A tyrosine on a helix of the target, a MarR-type helix-turn-helix domain protein from an unclassified Ferrovum, lay at the site, with aliphatic side chains on one side and a serine and a histidine on the other. Charged residues and a loop bearing an arginine completed the surface. The binder was a 94-residue minibinder.

Target sequence: MSKAIKTSSTYLKFVNLVNSLKDLPTFPQMDALETRLIHVLASAWQQDTKVSILDAINMIPDISYSTVHGRIKDLKDKGMIGVEIDAHDKRIKYIIPTKKTNFYFEKMGECLIKAQR

Starting binder sequence: MSEPERELRSILRALKKLHEKAKRAKNEREVMELIRQVDALFKRYNLYKNAGPQYLDIIRDVEYQRDETADILFDALKEFRREREARGDPPPPQ

Predicted starting complex, target first:
Amino acid sequence: MSKAIKTSSTYLKFVNLVNSLKDLPTFPQMDALETRLIHVLASAWQQDTKVSILDAINMIPDISYSTVHGRIKDLKDKGMIGVEIDAHDKRIKYIIPTKKTNFYFEKMGECLIKAQR
Amino acid sequence: MSEPERELRSILRALKKLHEKAKRAKNEREVMELIRQVDALFKRYNLYKNAGPQYLDIIRDVEYQRDETADILFDALKEFRREREARGDPPPPQ
Repeated sequence: MSKAIKTSSTYLKFVNLVNSLKDLPTFPQMDALETRLIHVLASAWQQDTKVSILDAINMIPDISYSTVHGRIKDLKDKGMIGVEIDAHDKRIKYIIPTKKTNFYFEKMGECLIKAQR
Repeated sequence: MSEPERELRSILRALKKLHEKAKRAKNEREVMELIRQVDALFKRYNLYKNAGPQYLDIIRDVEYQRDETADILFDALKEFRREREARGDPPPPQ
């Protein structure tokens, strides 16, 4: 009861901190689908799983292939992801993180730590 | 020739034709139509993507061609949209 109220307050503080962070000019600007896609990719990367473009599309099966591909392209164009060609089959492209990806998640982690104070 | 190989080769040929059309697209509406056609071909591809390891090479060719064609289409779409917005025109119907 008392702990559950404190836990939800911590989460809501995190939400507010993230919203304030998004107003900063140096913070990456992403729409909802781009944000969803970055978080899905990060989960796979944390498990050392290589993610092809088609893997990423299949991770969001409720959205059309072209819409997800367009968002991958948008993320690449703004430097939020990179592309690496497979060493053995040059027809395979993997989505990889960049310095901007790392910056984004470092800021998320800072918000999480601050919310616990 | 097996059905999966015949179908995958047909899809690859169609994607290559769409790729050439994508290079010559003249406006946003044309690009959006080509994107719809790429999606339709890729729905057909999904029926055969797990047909067996003997088809893996043609499967990779289809996947590669789809990715290359989609990249051209989305570059063109972004450029046509940027030009339209700069003129202040409304988006095309649909």

Every structure here, like every gain, loss or tie in binding, was computed rather than measured.

At the start, the binder's second helix met target Leu54, Tyr65 and Ser66. Its third helix ran from target Arg91 past His69 to Lys73, Asp74 and Asp77. Each trial made swaps in the working design, the best binder so far.

In the first trial, the D75H variant seemed to bind more strongly in the model, and it became the working design. On the binder's third helix, Asp75 had formed a salt bridge with target Lys73 while lying near the like charge of Asp77. Histidine made no steady contact. Relief of repulsion was possible, but distant contacts also shifted, leaving the cause unclear.

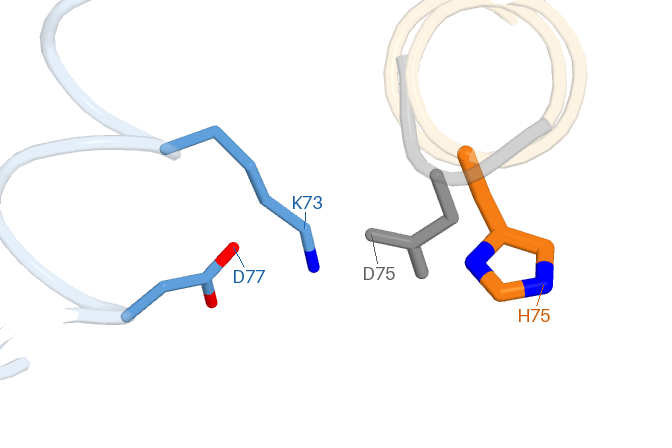
D75H beside target Lys73 and Asp77, with the old side chain gray, the new one orange and target residues blue. Each close-up shows one of several predicted models, with close polar atoms joined by dashes; a bond that most other predictions lack is treated as absent in the text.

For D61S/A70Y, the interface was predicted to bind far worse. Binder Asp61 had paired with target Arg91, and the small Ala70 had rested against target Tyr65 and His69. The variant could not be placed reliably on the target, so no new contacts explained the loss.

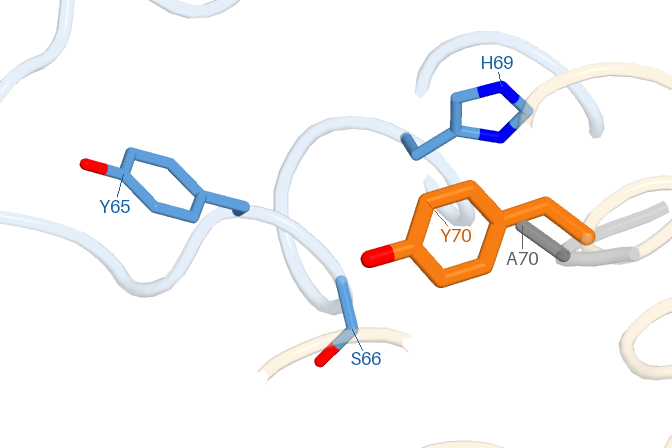
A70Y with target Tyr65, Ser66 and His69.

Between the working design and F42L/R60M/D67K, the better predicted binder was the working design, by far. Binder Phe42, on the second helix, had touched target Tyr65, binder Arg60 had lain along target Arg91 and Ile92, and binder Asp67 had hydrogen-bonded to target Tyr65. Again no trustworthy complex emerged, and the three swaps could not be separated.

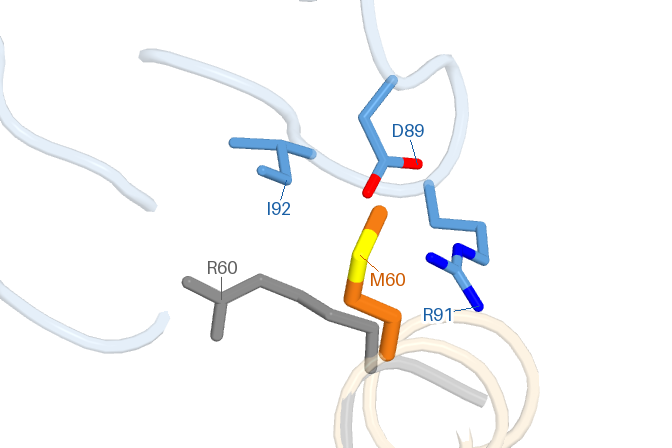
R60M, laid onto the earlier design's pose, with target Asp89, Arg91 and Ile92.

The D39Y/F42V/R66I variant was expected to keep roughly the same affinity, and was not retained. Binder Asp39 had hydrogen-bonded to target Ser66, whereas tyrosine lay against Tyr65, Ser66 and His69 and bonded to the histidine. Binder Val42 still touched target Tyr65, while position 66 moved from Tyr65 to Leu54. New packing may have offset the lost polar bonds.

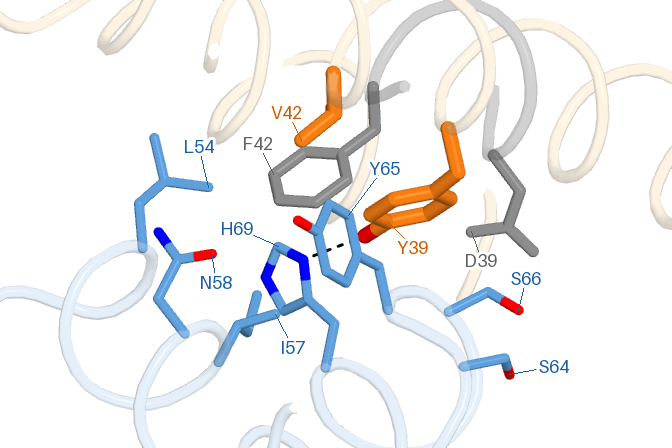
D39Y and F42V near target Leu54, Tyr65, Ser66 and His69.

Modelled with the target, R60Y/E63F/F74Q appeared a far weaker binder. It altered the third helix at Arg60, beside the target's loop, at Glu63, which grazed target Leu54, and at Phe74, which covered target Ser66, His69 and Gly70. Its placement was too uncertain to reveal why.

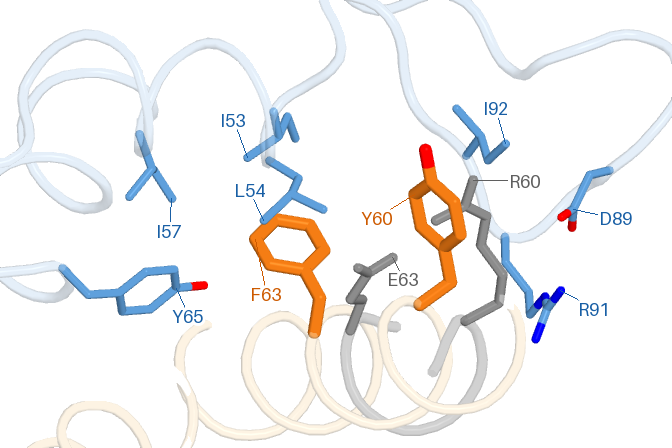
R60Y and E63F near target Leu54, Tyr65, Arg91 and Ile92.

Against the working design, D61I/E63A/F74Y likely lost on predicted binding. Binder Tyr74 shifted away from target Ser66 and His69 and hydrogen-bonded to target Asp74 and Asp77, while binder Ala63 remained marginal. Isoleucine at 61 could not pair with target Arg91, which also lost contacts with binder Asp57 and Arg60. The loosened hold on that arginine may have outweighed the new bonds.

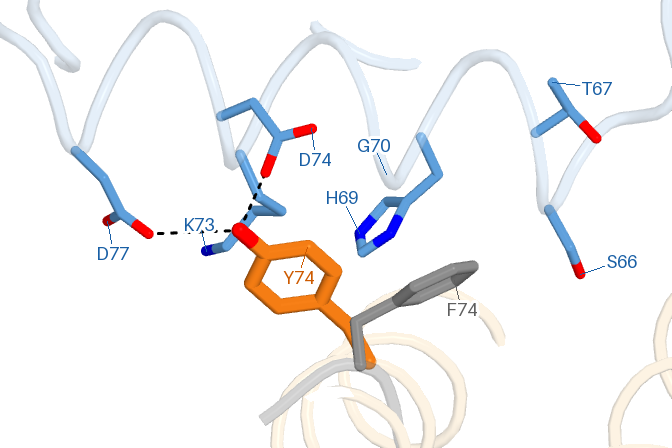
F74Y among target Ser66, His69, Gly70, Lys73, Asp74 and Asp77.

It seemed from the model that R66I/F74H/H75D bound more strongly, and all three swaps were carried forward. Binder Ile66 touched target Tyr65, as arginine had, and added a hydrogen bond through its backbone. Unlike phenylalanine, binder His74 could hydrogen-bond, and did so with target Asp74 and the Gly70 backbone. The restored binder Asp75 paired with target Lys73, and binder Asp67 now engaged target His69 and Lys93. No one swap could claim the gain.

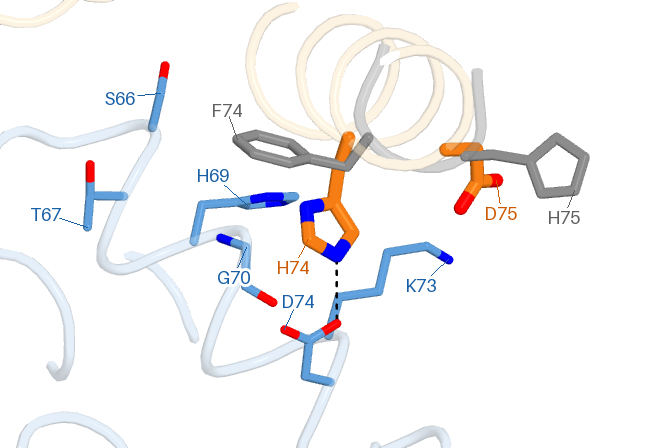
F74H and H75D near target Gly70, Lys73 and Asp74.

With R60K, the computed interface bound no differently, and arginine stayed. Binder Lys60 lay against target Arg91 and Ile92 just as Arg60 had, suggesting that either long, basic side chain could supply this packing.

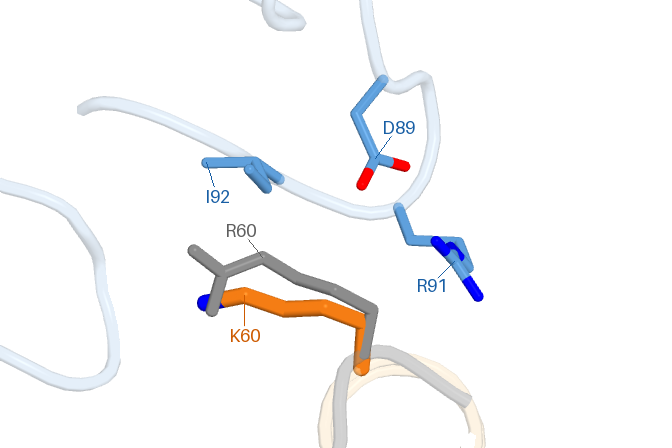
R60K beside target Asp89, Arg91 and Ile92.

Of the working design and D61S/H74D, neither was the better predicted binder, so nothing changed. Binder Ser61 replaced the salt bridge to target Arg91 with a hydrogen bond. Binder Asp74 lost the histidine's contacts and paired with target Lys73, though near the like charge of target Asp74. These polar exchanges apparently balanced.

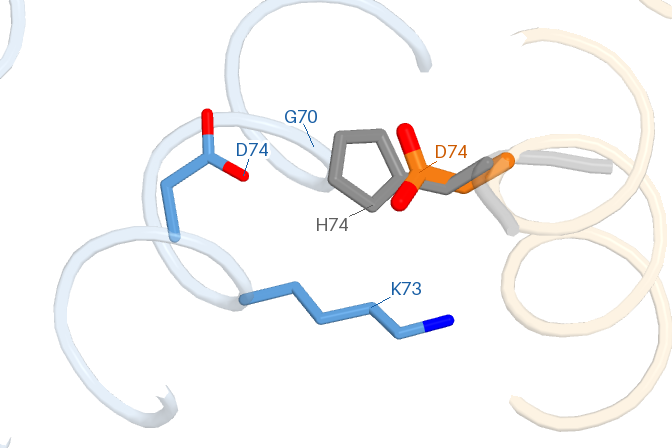
H74D with target Gly70, Lys73 and Asp74.

The H74Q variant was predicted to hold its affinity, and histidine was kept. Binder Gln74 still rested on target Gly70 and Lys73, but hydrogen-bonded to the backbone of Ser66 instead of to Gly70 and Asp74. The position evidently did not need a ring.

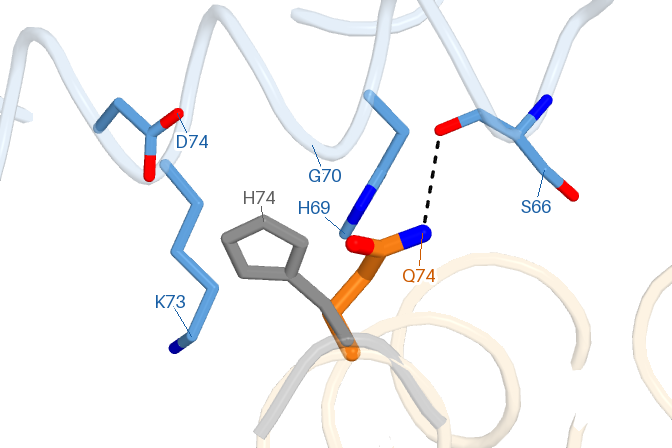
H74Q among target Ser66, His69, Gly70, Lys73 and Asp74.

In the modelled complex, F42I/D57Y/D67W looked a far weaker binder. Binder Ile42 kept target Tyr65 but lost Ile57, and binder Tyr57 kept a backbone bond to target Arg91 but not the salt bridge. Binder Trp67 pressed against target Ile53, His69 and Lys93, giving up the aspartate's bonds to the last two. Bulk may have been a poor substitute for charge there.

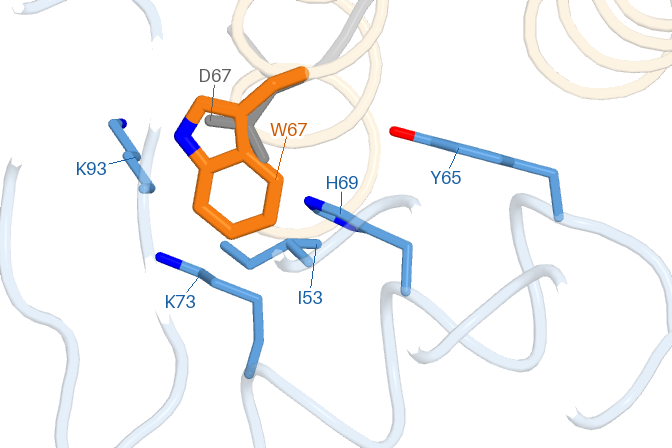
D67W among target Ile53, Tyr65, His69, Lys73 and Lys93.

R60Y/Y64R/D75Q likely lost to the working design on computed binding. Binder Tyr60 preserved the packing on target Arg91 and Ile92, but binder Arg64 and Gln75 held no steady contact where their predecessors had met target Arg91 and Lys73. Bonds from binder Asp57 and Asp61 to Arg91 also disappeared. A new positive charge may have been unwelcome by this basic loop.

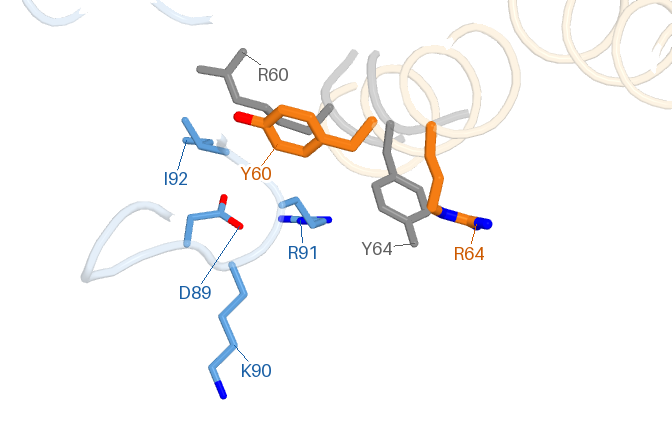
R60Y and Y64R near target Asp89, Lys90, Arg91 and Ile92.

On its own, D75Q seemed to bind about as strongly in the model, and was set aside. Glutamine only brushed target Lys73 and Asp77, so the salt bridge from binder Asp75 appeared dispensable. This pointed to the swaps at 60 and 64 as the source of the preceding loss.

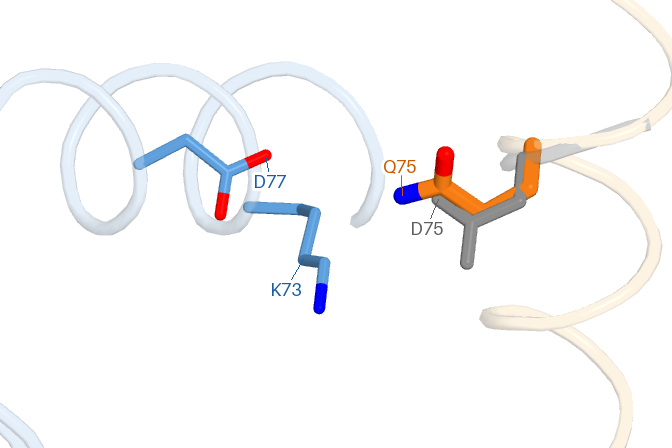
D75Q with target Lys73 and Asp77.

For D57W, predicted binding was essentially unchanged, and aspartate remained. Binder Trp57 lost the salt bridge to target Arg91 but kept the backbone hydrogen bond, which requires no particular side chain.

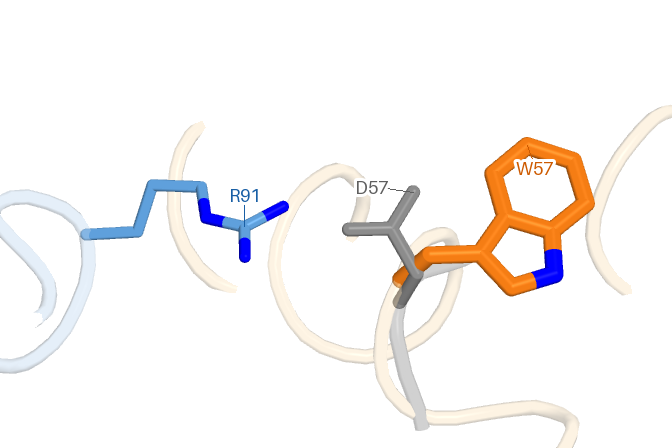
D57W beside target Arg91.

Between the working design and A70Y/D75Y, the better predicted binder was the variant, which took its place. Binder Tyr70 extended alanine's contacts with target Tyr65 and His69 to Ser66. Binder Tyr75 left target Lys73 to lie against Asp77 and hydrogen-bond to it, as a neutral hydroxyl can without repulsion. Binder Ile66 lost target Tyr65, but binder Asp39 and Asn46 gained it. Since A70Y had earlier been part of a large loss, its effect probably depended on the accompanying residues.

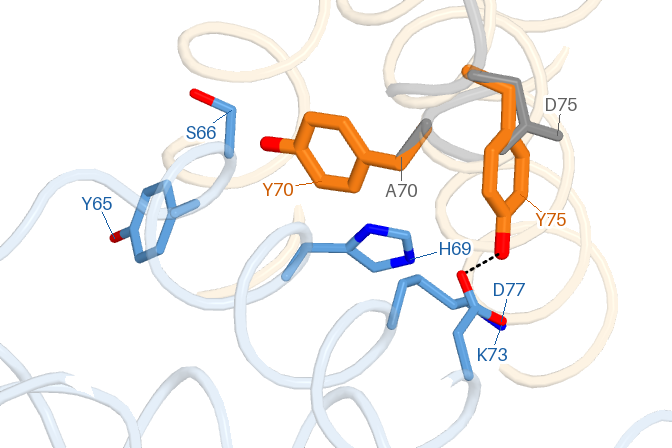
A70Y and D75Y with target Tyr65, Ser66, His69, Lys73 and Asp77.

The E63L/K78L variant was expected to lose affinity. Binder Leu63 touched target Leu54 as glutamate had, while binder Leu78 gave up lysine's salt bridge and scarcely reached target Asp74. Several second-helix contacts also vanished. The added hydrophobicity apparently brought nothing to repay these losses.

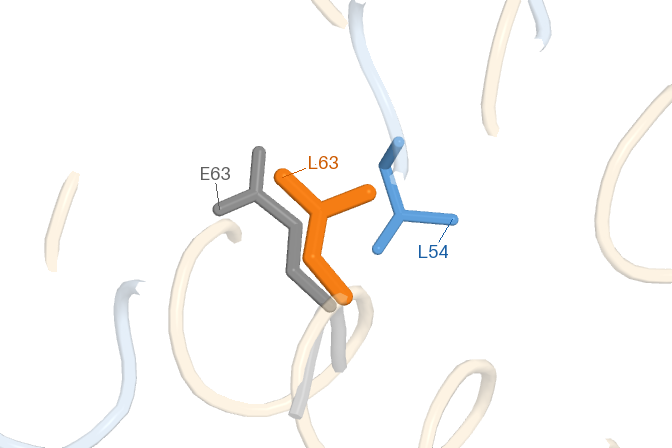
E63L beside target Leu54.

Modelled on the target, F42W/E63T/Y75E was seemingly a far weaker binder. Binder Trp42 kept target Leu54 and Tyr65 but lost Ile57 and Asn58, and binder Thr63 still touched Leu54. Binder Glu75 paired with target Lys73 but put a negative charge near Asp77, where tyrosine had hydrogen-bonded. Poorer fit and repulsion may both have contributed.

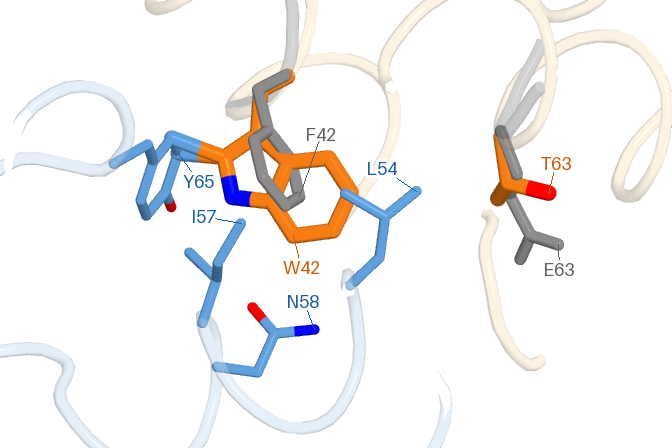
F42W and E63T near target Leu54, Ile57, Asn58 and Tyr65.

The best design overall was therefore the one reached with A70Y/D75Y. It differed from the start by R66I/A70Y/F74H/D75Y and was predicted to bind far better, with a confidently modelled interface.

Final binder sequence: MSEPERELRSILRALKKLHEKAKRAKNEREVMELIRQVDALFKRYNLYKNAGPQYLDIIRDVEYQIDETYDILHYALKEFRREREARGDPPPPQ

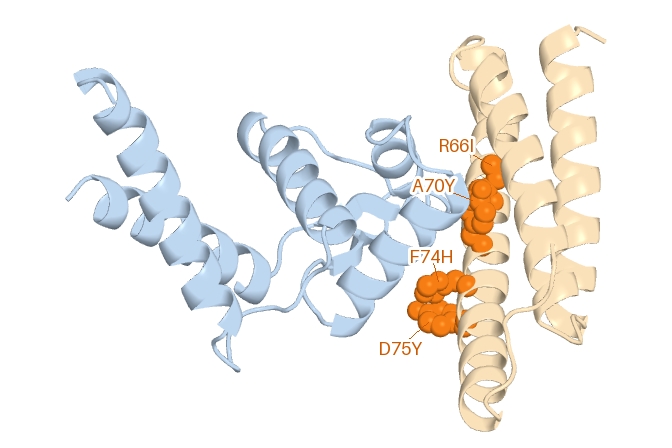
The final complex, with the target pale blue, the binder pale orange and side chains that differ from the start as orange spheres.

The predictions favored a binder that covered the target's Leu54, Tyr65 and His69 with Phe42, Ile66 and Tyr70, edged by hydrogen bonds from binder Asp39 and Asn46. At target Arg91 and Lys93, they favored Tyr64 for packing, arginine or lysine at 60, and acidic partners such as Asp61 and Asp67, although serine could serve at 61 and position 57 accepted even tryptophan. Facing target Lys73, Asp74 and Asp77, they favored a polar side chain at binder position 74, with Tyr75 and Lys78 nearby.

The changes to avoid were inferred less securely, because every predicted loss involved several swaps. They included lysine or tryptophan at binder position 67, arginine at 64, leucine at 78, and replacing Glu63. Swapping binder Phe42 never accompanied a predicted gain.